A phenylalanine on a beta strand near the end of the chain marks this site, close to the small hydrophobic side chains of the N-terminal helix. The target is an NTF2 domain-containing protein from flowering plants (Mesangiospermae), possibly a single domain of it, and the binder is a nanobody. All structures and binding effects here are computed, and none is measured.

Target sequence: MEEQVETVGKAFVDHYYHLFDNDRPSLTSLYQPMSMLSFEGQRLEGTENICNKLNQLPFGQCHHAISTIDAQPSSFPGGIMVFVSGSLQLPGQDYPLRFSQMFHLIPAAEGNFFIQNDIFRLNYG

Starting nanobody: EVQLVESGGGLVQAGGSLRLFCAASGFTVSDYWMAWLRQAPGKRREWVALITDEGATLYADSVKDRFTISRDNAKNTVSLQMNSLKPEDTAIYFCARYEGFRIDLWGQGTQVTVSS

Folding the sequences together gives this model.
């Protein structure tokens, strides 16, 4: 019986960007005190700092259009490394921005999945 | 009433096998992600395996290749086949349902004891 890590990773990506684009404050449920975000090189730790950053982004009602998703099992039990590439459409912009994002998903002791590591980059060329 | 009830736990010798069952009522298991978790005495609850609504499965490394999660949609049950059992597999095993990426429903648990 083989693991189907890609199916789980794709479901997470759909869930994450749906929340980001439509209910950004609800992203707080996906982060924990040990979570870490690197956003365009700025490193933030912990649920409060990460969620404050994400909710203060000047993105408005944005839309993530996903181009590629790669997923691999990590060394943590049930851990999944996910790499995403796509485009980010901001309100009032004629052309979308290209982005890449990496997530490391871990099932917590109580079974909820959370993001342990999160790295976001806009791709300028 | 929405409910999960585990069964099939018991005492088994190391190297043996055991099959756990989780009966769901009040909802359809194939509409949700379902999981097994376990808690050994004095330890934190540990994620073991899950099955998605589409039938994909994921396992903790400690049980990979020994445990198989499966679903019987006609009986509305989830099961966990446990082979090559070790004393460190001794725990209370819980069935759980996901809403999104969070568990919103737990069973009462069934005890599995693996003797050396």

Numbering runs sequentially along each chain and follows no antibody scheme. The phenylalanine is target Phe113, touched at the start by binder Leu50 in CDR2 and by Tyr98 and Phe101 in CDR3. Each trial alters the best design so far, called the template.

The first trial, L58F, is predicted to underperform the template by a wide margin. Binder Leu58, in CDR2, rests against target Glu3, whereas the phenylalanine variant has no reliable placement on the target. A broad, rigid ring may be too much for the space the leucine occupies.

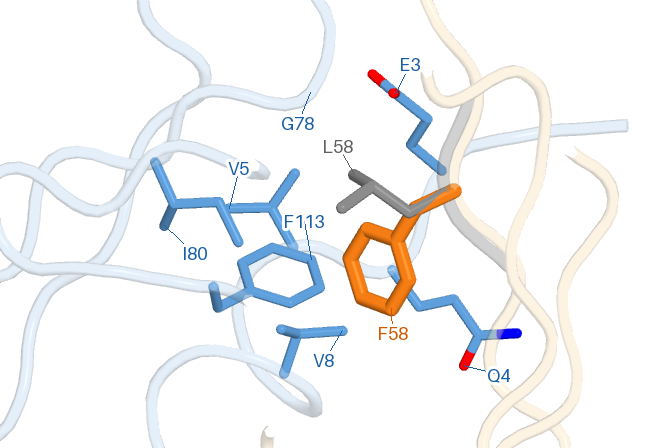
L58F is laid onto the earlier pose near target Glu3, Val8 and Ile80, with the old side chain gray, the new one orange and target residues blue. Throughout, dashed lines are the polar contacts of just the one model drawn; some don't hold up in repeat predictions, and the text doesn't count them.

For the F101Y variant, the modelled interface binds far worse. Binder Phe101 nestles among target Ala11, Phe12, His15 and Phe113, and its backbone hydrogen bonds to that of Phe113. Tyrosine adds only a hydroxyl, yet no dependable complex emerges, which suggests that this largely nonpolar pocket is particular about shape and polarity.

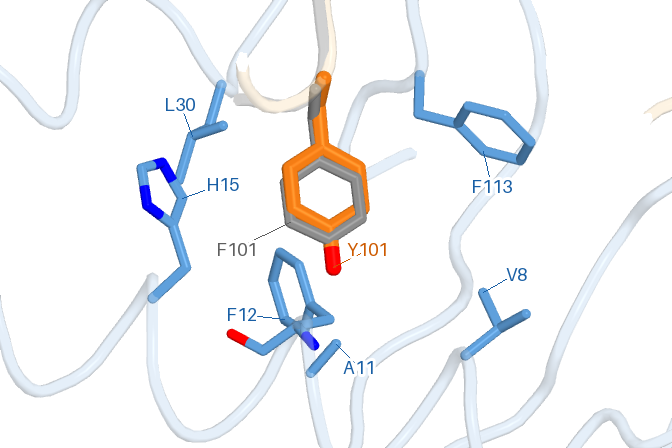
F101Y is shown with target Ala11, Phe12, His15 and Phe113.

L58M leaves the predicted hold on the target about as it was. Methionine trades the contact with target Glu3 for Val8, Gly78 and Ile80. Its flexible, nonpolar chain apparently adapts where a ring could not, but the new contacts bring no clear gain, so Leu58 stays.

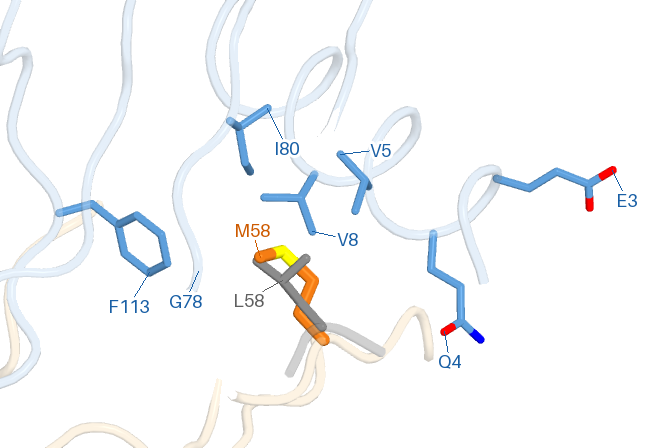
L58M is shown with target Glu3, Val8, Gly78 and Ile80.

Given L58F/Y98Q, the binder will likely bind far worse. In the template, Leu58 meets target Glu3, while Tyr98 lies against Gly111 and Phe113 and hydrogen bonds to the Gly111 backbone. The variant's position is too uncertain to read new contacts. Glutamine gives up an aromatic face, but L58F alone is already damaging, so the cost of Y98Q is unknown.

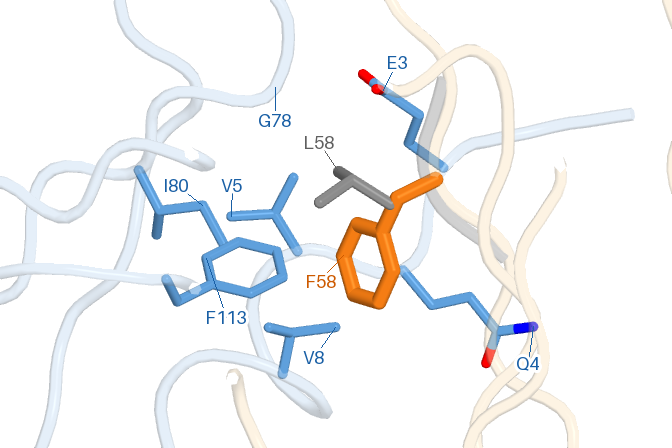
L58F is laid onto the earlier pose near target Glu3, Val8 and Ile80.

The binder with L50I/T57N should bind more avidly than the template. In CDR2, Ile50 touches target Phe113 as leucine did, and Asn57, like threonine, uses its backbone to hydrogen bond to target Gln4. The new contacts arise elsewhere: binder Trp33 reaches Phe113, Trp47 reaches Ala109, and Leu58 reaches Val8. The pair may seat the binder more snugly, though neither swap can be credited alone. Both enter the template.

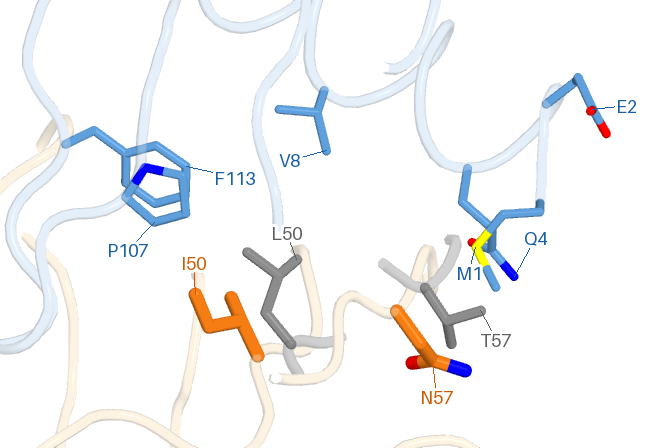
T57N and L50I are shown with target Gln4, Val8, Pro107 and Phe113.

Carrying R102N, the binder is predicted to fall far short of this new template. Arg102, in CDR3, now lies along target Ser29 and Asn112 and hydrogen bonds to the Ser29 backbone. With asparagine, the binder finds no convincing fit. A short polar side chain may be a poor substitute for the nonpolar stem that arginine can lay across this patch.

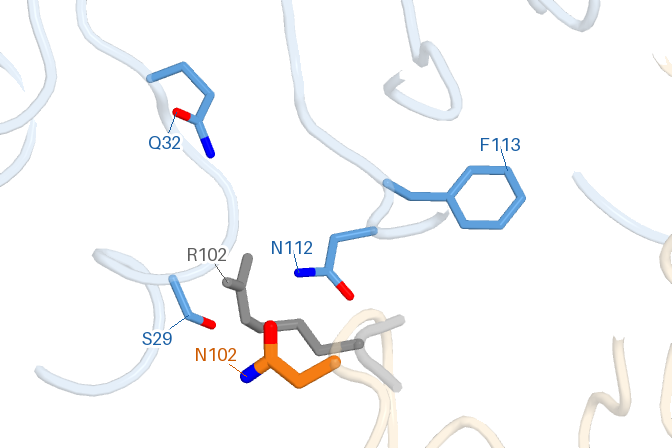
R102N is laid onto the earlier pose near target Ser29 and Asn112.

For F101M/R102L, the computed interface is much weaker. The swaps remove both the ring between target Phe12 and Phe113 and the arginine beside Ser29, and the resulting complex is too uncertain to interpret. Methionine is hydrophobic but lacks a flat face, which may matter in that pocket. The leucine's share of the loss cannot be separated.

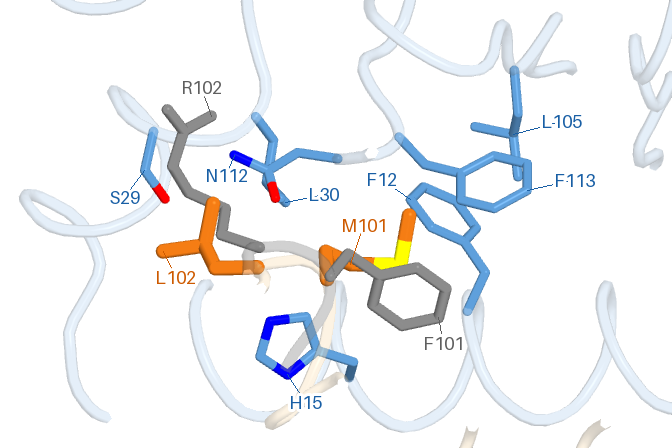
F101M and R102L are shown with target Phe12, His15, Ser29, Asn112 and Phe113.

W33F/N57T leaves the predicted hold much tighter. Binder Trp33, in CDR1, touches target Val8, Ala11 and Phe113, while the smaller Phe33 keeps only Ala11. Position 57 returns to threonine with its backbone hydrogen bond to Gln4 intact. These contacts do not explain the gain. A smaller ring might ease crowding against the helix, but the swaps are not tested apart. The template now differs from the start by W33F/L50I.

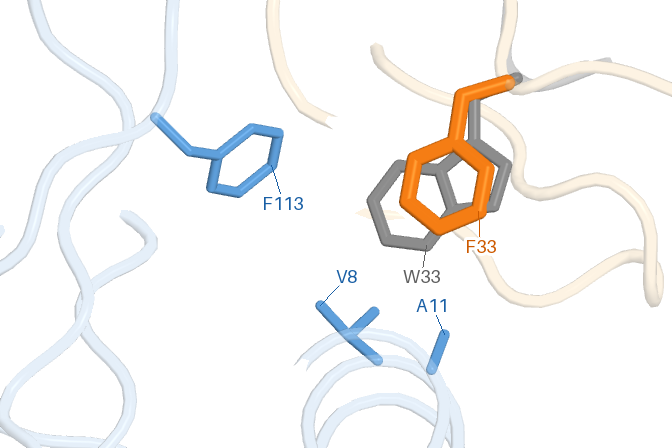
W33F is shown with target Val8, Ala11 and Phe113.

With G55D/F101R, the binder will likely bind much worse. Gly55, in CDR2, only grazes target Gln4, while Phe101 fills the pocket beside Phe113. Both become charged, and no trustworthy arrangement results. Arginine seems ill suited to the pocket, and aspartate could strain the loop by replacing a flexible glycine, so either may contribute.

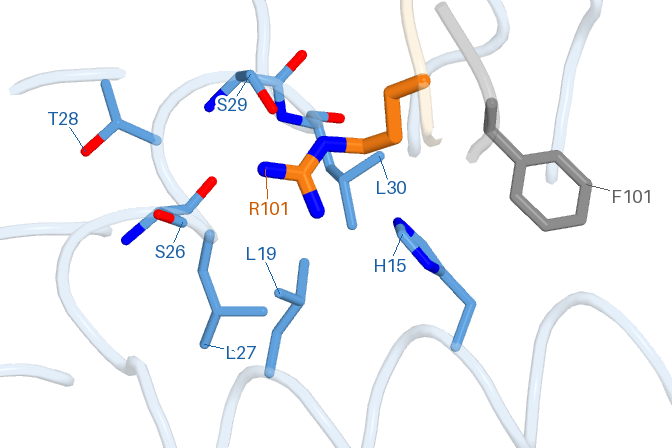
F101R is laid onto the earlier pose near target His15, Ser29 and Leu30.

The binder with I50L/F101L should bind far less avidly. Both original side chains touch target Phe113, and with leucines in their place the binder has no well-defined position. Leu50 was tolerated in the starting design, so suspicion falls mainly on Leu101, which may be too small and the wrong shape to replace the ring. The pairing leaves that unproven.

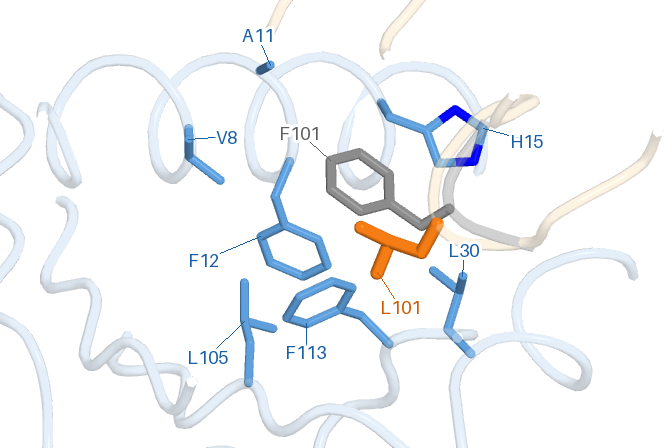
F101L is shown with target Ala11, Phe12, His15 and Phe113.

Carrying T52D, the binder is expected to underperform the template badly. Thr52, in CDR2, just brushes target Thr7 and Val8, yet the aspartate variant cannot be placed with confidence. A carboxylate this close to Val8 may be partly shielded from water without gaining a partner. Light contact evidently does not make a position free to change.

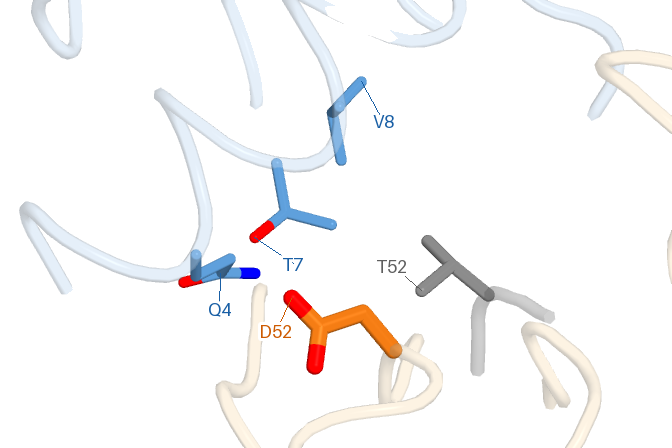
T52D is shown with target Gln4, Thr7 and Val8.

For F101H, the predicted interface binds far worse. Histidine keeps a flat ring where phenylalanine meets target Ala11, Phe12, His15 and Phe113, but no credible binding mode remains. Its ring is smaller and more polar. Together with the tyrosine result, this suggests that aromatic character alone is insufficient.

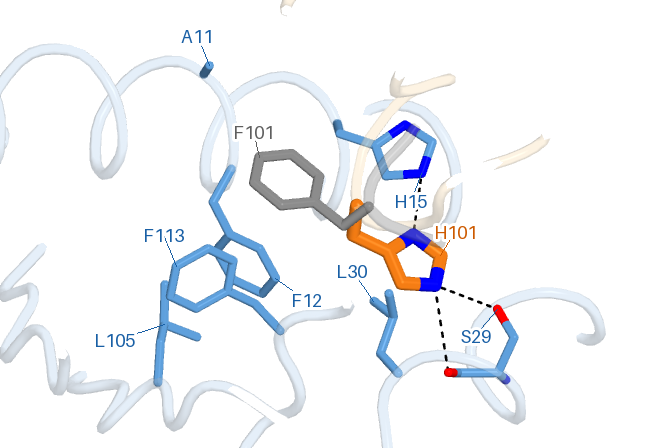
F101H is shown with target Ala11, Phe12, His15 and Phe113.

F101R on its own leaves the modelled hold much looser. The snug fit of Phe101 against target Phe12 and Phe113 again gives way to an unresolved complex, plausibly because a long, charged side chain is costly to bury there. This swap is enough to account for the earlier G55D/F101R result, leaving the effect of G55D unknown.

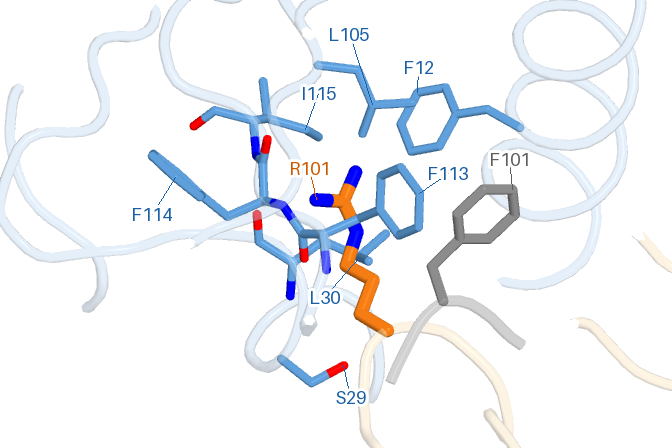
F101R is shown with target Phe12, Leu30, Leu105 and Phe113.

Given L58E/I103L, the binder will likely bind far worse. Leu58, which by now touches target Val8 and Phe113, becomes a glutamate that lies against Pro77 and Gly78 and hydrogen bonds to the Gly78 backbone. In CDR3, Leu103 keeps the isoleucine's contact with target Gly111 and its backbone hydrogen bond to Asn112.

The whole binder shifts, however. Its Phe33 gains target Gln4, Val5 and Val8, while Trp47 loses Gly78, Ile50 loses Phe113, and Ala56 loses Gln4. A charge displacing a hydrophobic contact is the likelier cause, although I103L is not cleared.

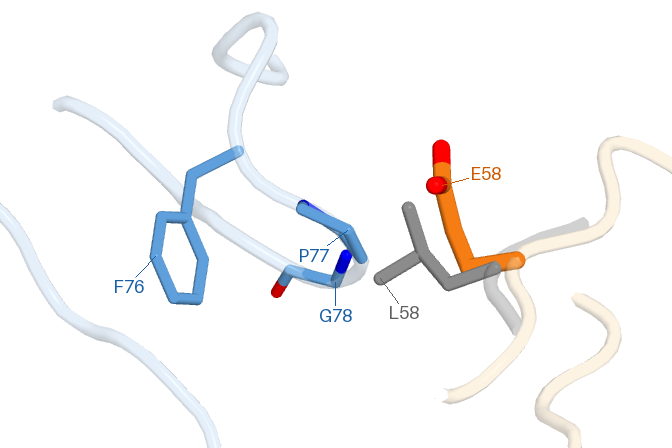
L58E is shown near target Phe76, Pro77 and Gly78, with the old binder laid onto the new pose.

The binder with D53S should bind about as avidly as the template. Neither aspartate nor serine at this CDR2 position makes steady contact with the target, which probably explains why removing the charge matters little. Asp53 stays.

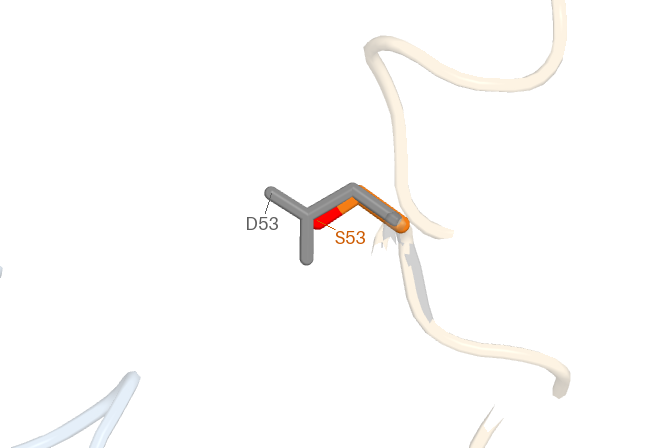
D53S is shown with no target residue close enough to draw.

Carrying R102I, the binder is predicted to outperform the template. Isoleucine keeps the contacts with target Ser29 and Asn112 and gives up the hydrogen bond to the Ser29 backbone, so that bond appears dispensable. Since asparagine fares poorly here, nonpolar surface may be what counts, and a beta-branched side chain could also steady CDR3 beside the target strand. The swap is kept.

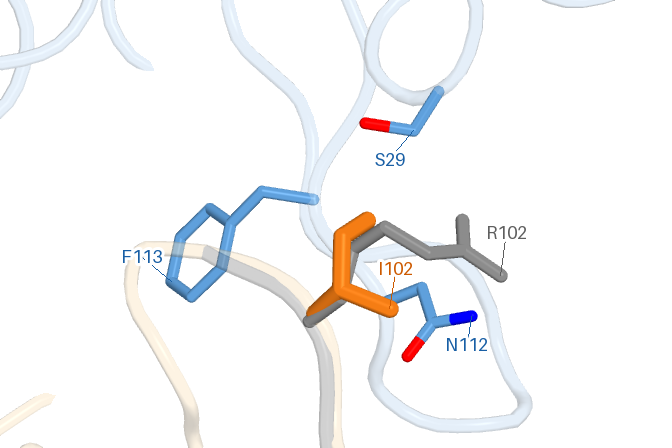
R102I is shown with target Ser29, Asn112 and Phe113.

The best design overall carries W33F/L50I/R102I. It is predicted to bind far better than the starting nanobody, with a confidently modelled interface.

Final nanobody: EVQLVESGGGLVQAGGSLRLFCAASGFTVSDYFMAWLRQAPGKRREWVAIITDEGATLYADSVKDRFTISRDNAKNTVSLQMNSLKPEDTAIYFCARYEGFIIDLWGQGTQVTVSS

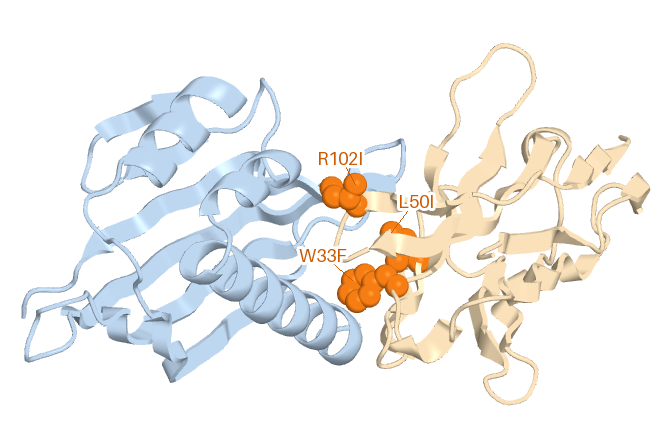
The final complex is shown with the target pale blue, the binder pale orange and the side chains that differ from the start as orange spheres.

For this target, the predictions favor a hydrophobic cluster around its Phe113, supported by backbone hydrogen bonds. The clearest requirement is binder Phe101 in the pocket of Ala11, Phe12, His15 and Phe113. Tyrosine, histidine and arginine each score as large losses there, as do methionine and leucine in paired swaps. Binder Ile50, Leu58 and Tyr98 complete the cluster. Position 58 appears to suit a nonpolar, nonaromatic chain, position 102 favors isoleucine against target Ser29 and Asn112, and Phe33 against target Ala11 belongs to the pair with the largest predicted gain.

Around this core, the modelled interface is held by hydrogen bonds from binder Thr57 to target Gln4, Tyr98 to Gly111, Phe101 to Phe113, and Ile103 to Asn112. Framework Trp47 spans the target's Pro77 and Gly78 loop and the stretch around Pro107 and Ala109. The predictions argue against phenylalanine at binder position 58, aspartate at 52, asparagine at 102 and, less certainly, glutamate at 58. Position 53, which makes no steady contact, accepts serine with little predicted effect.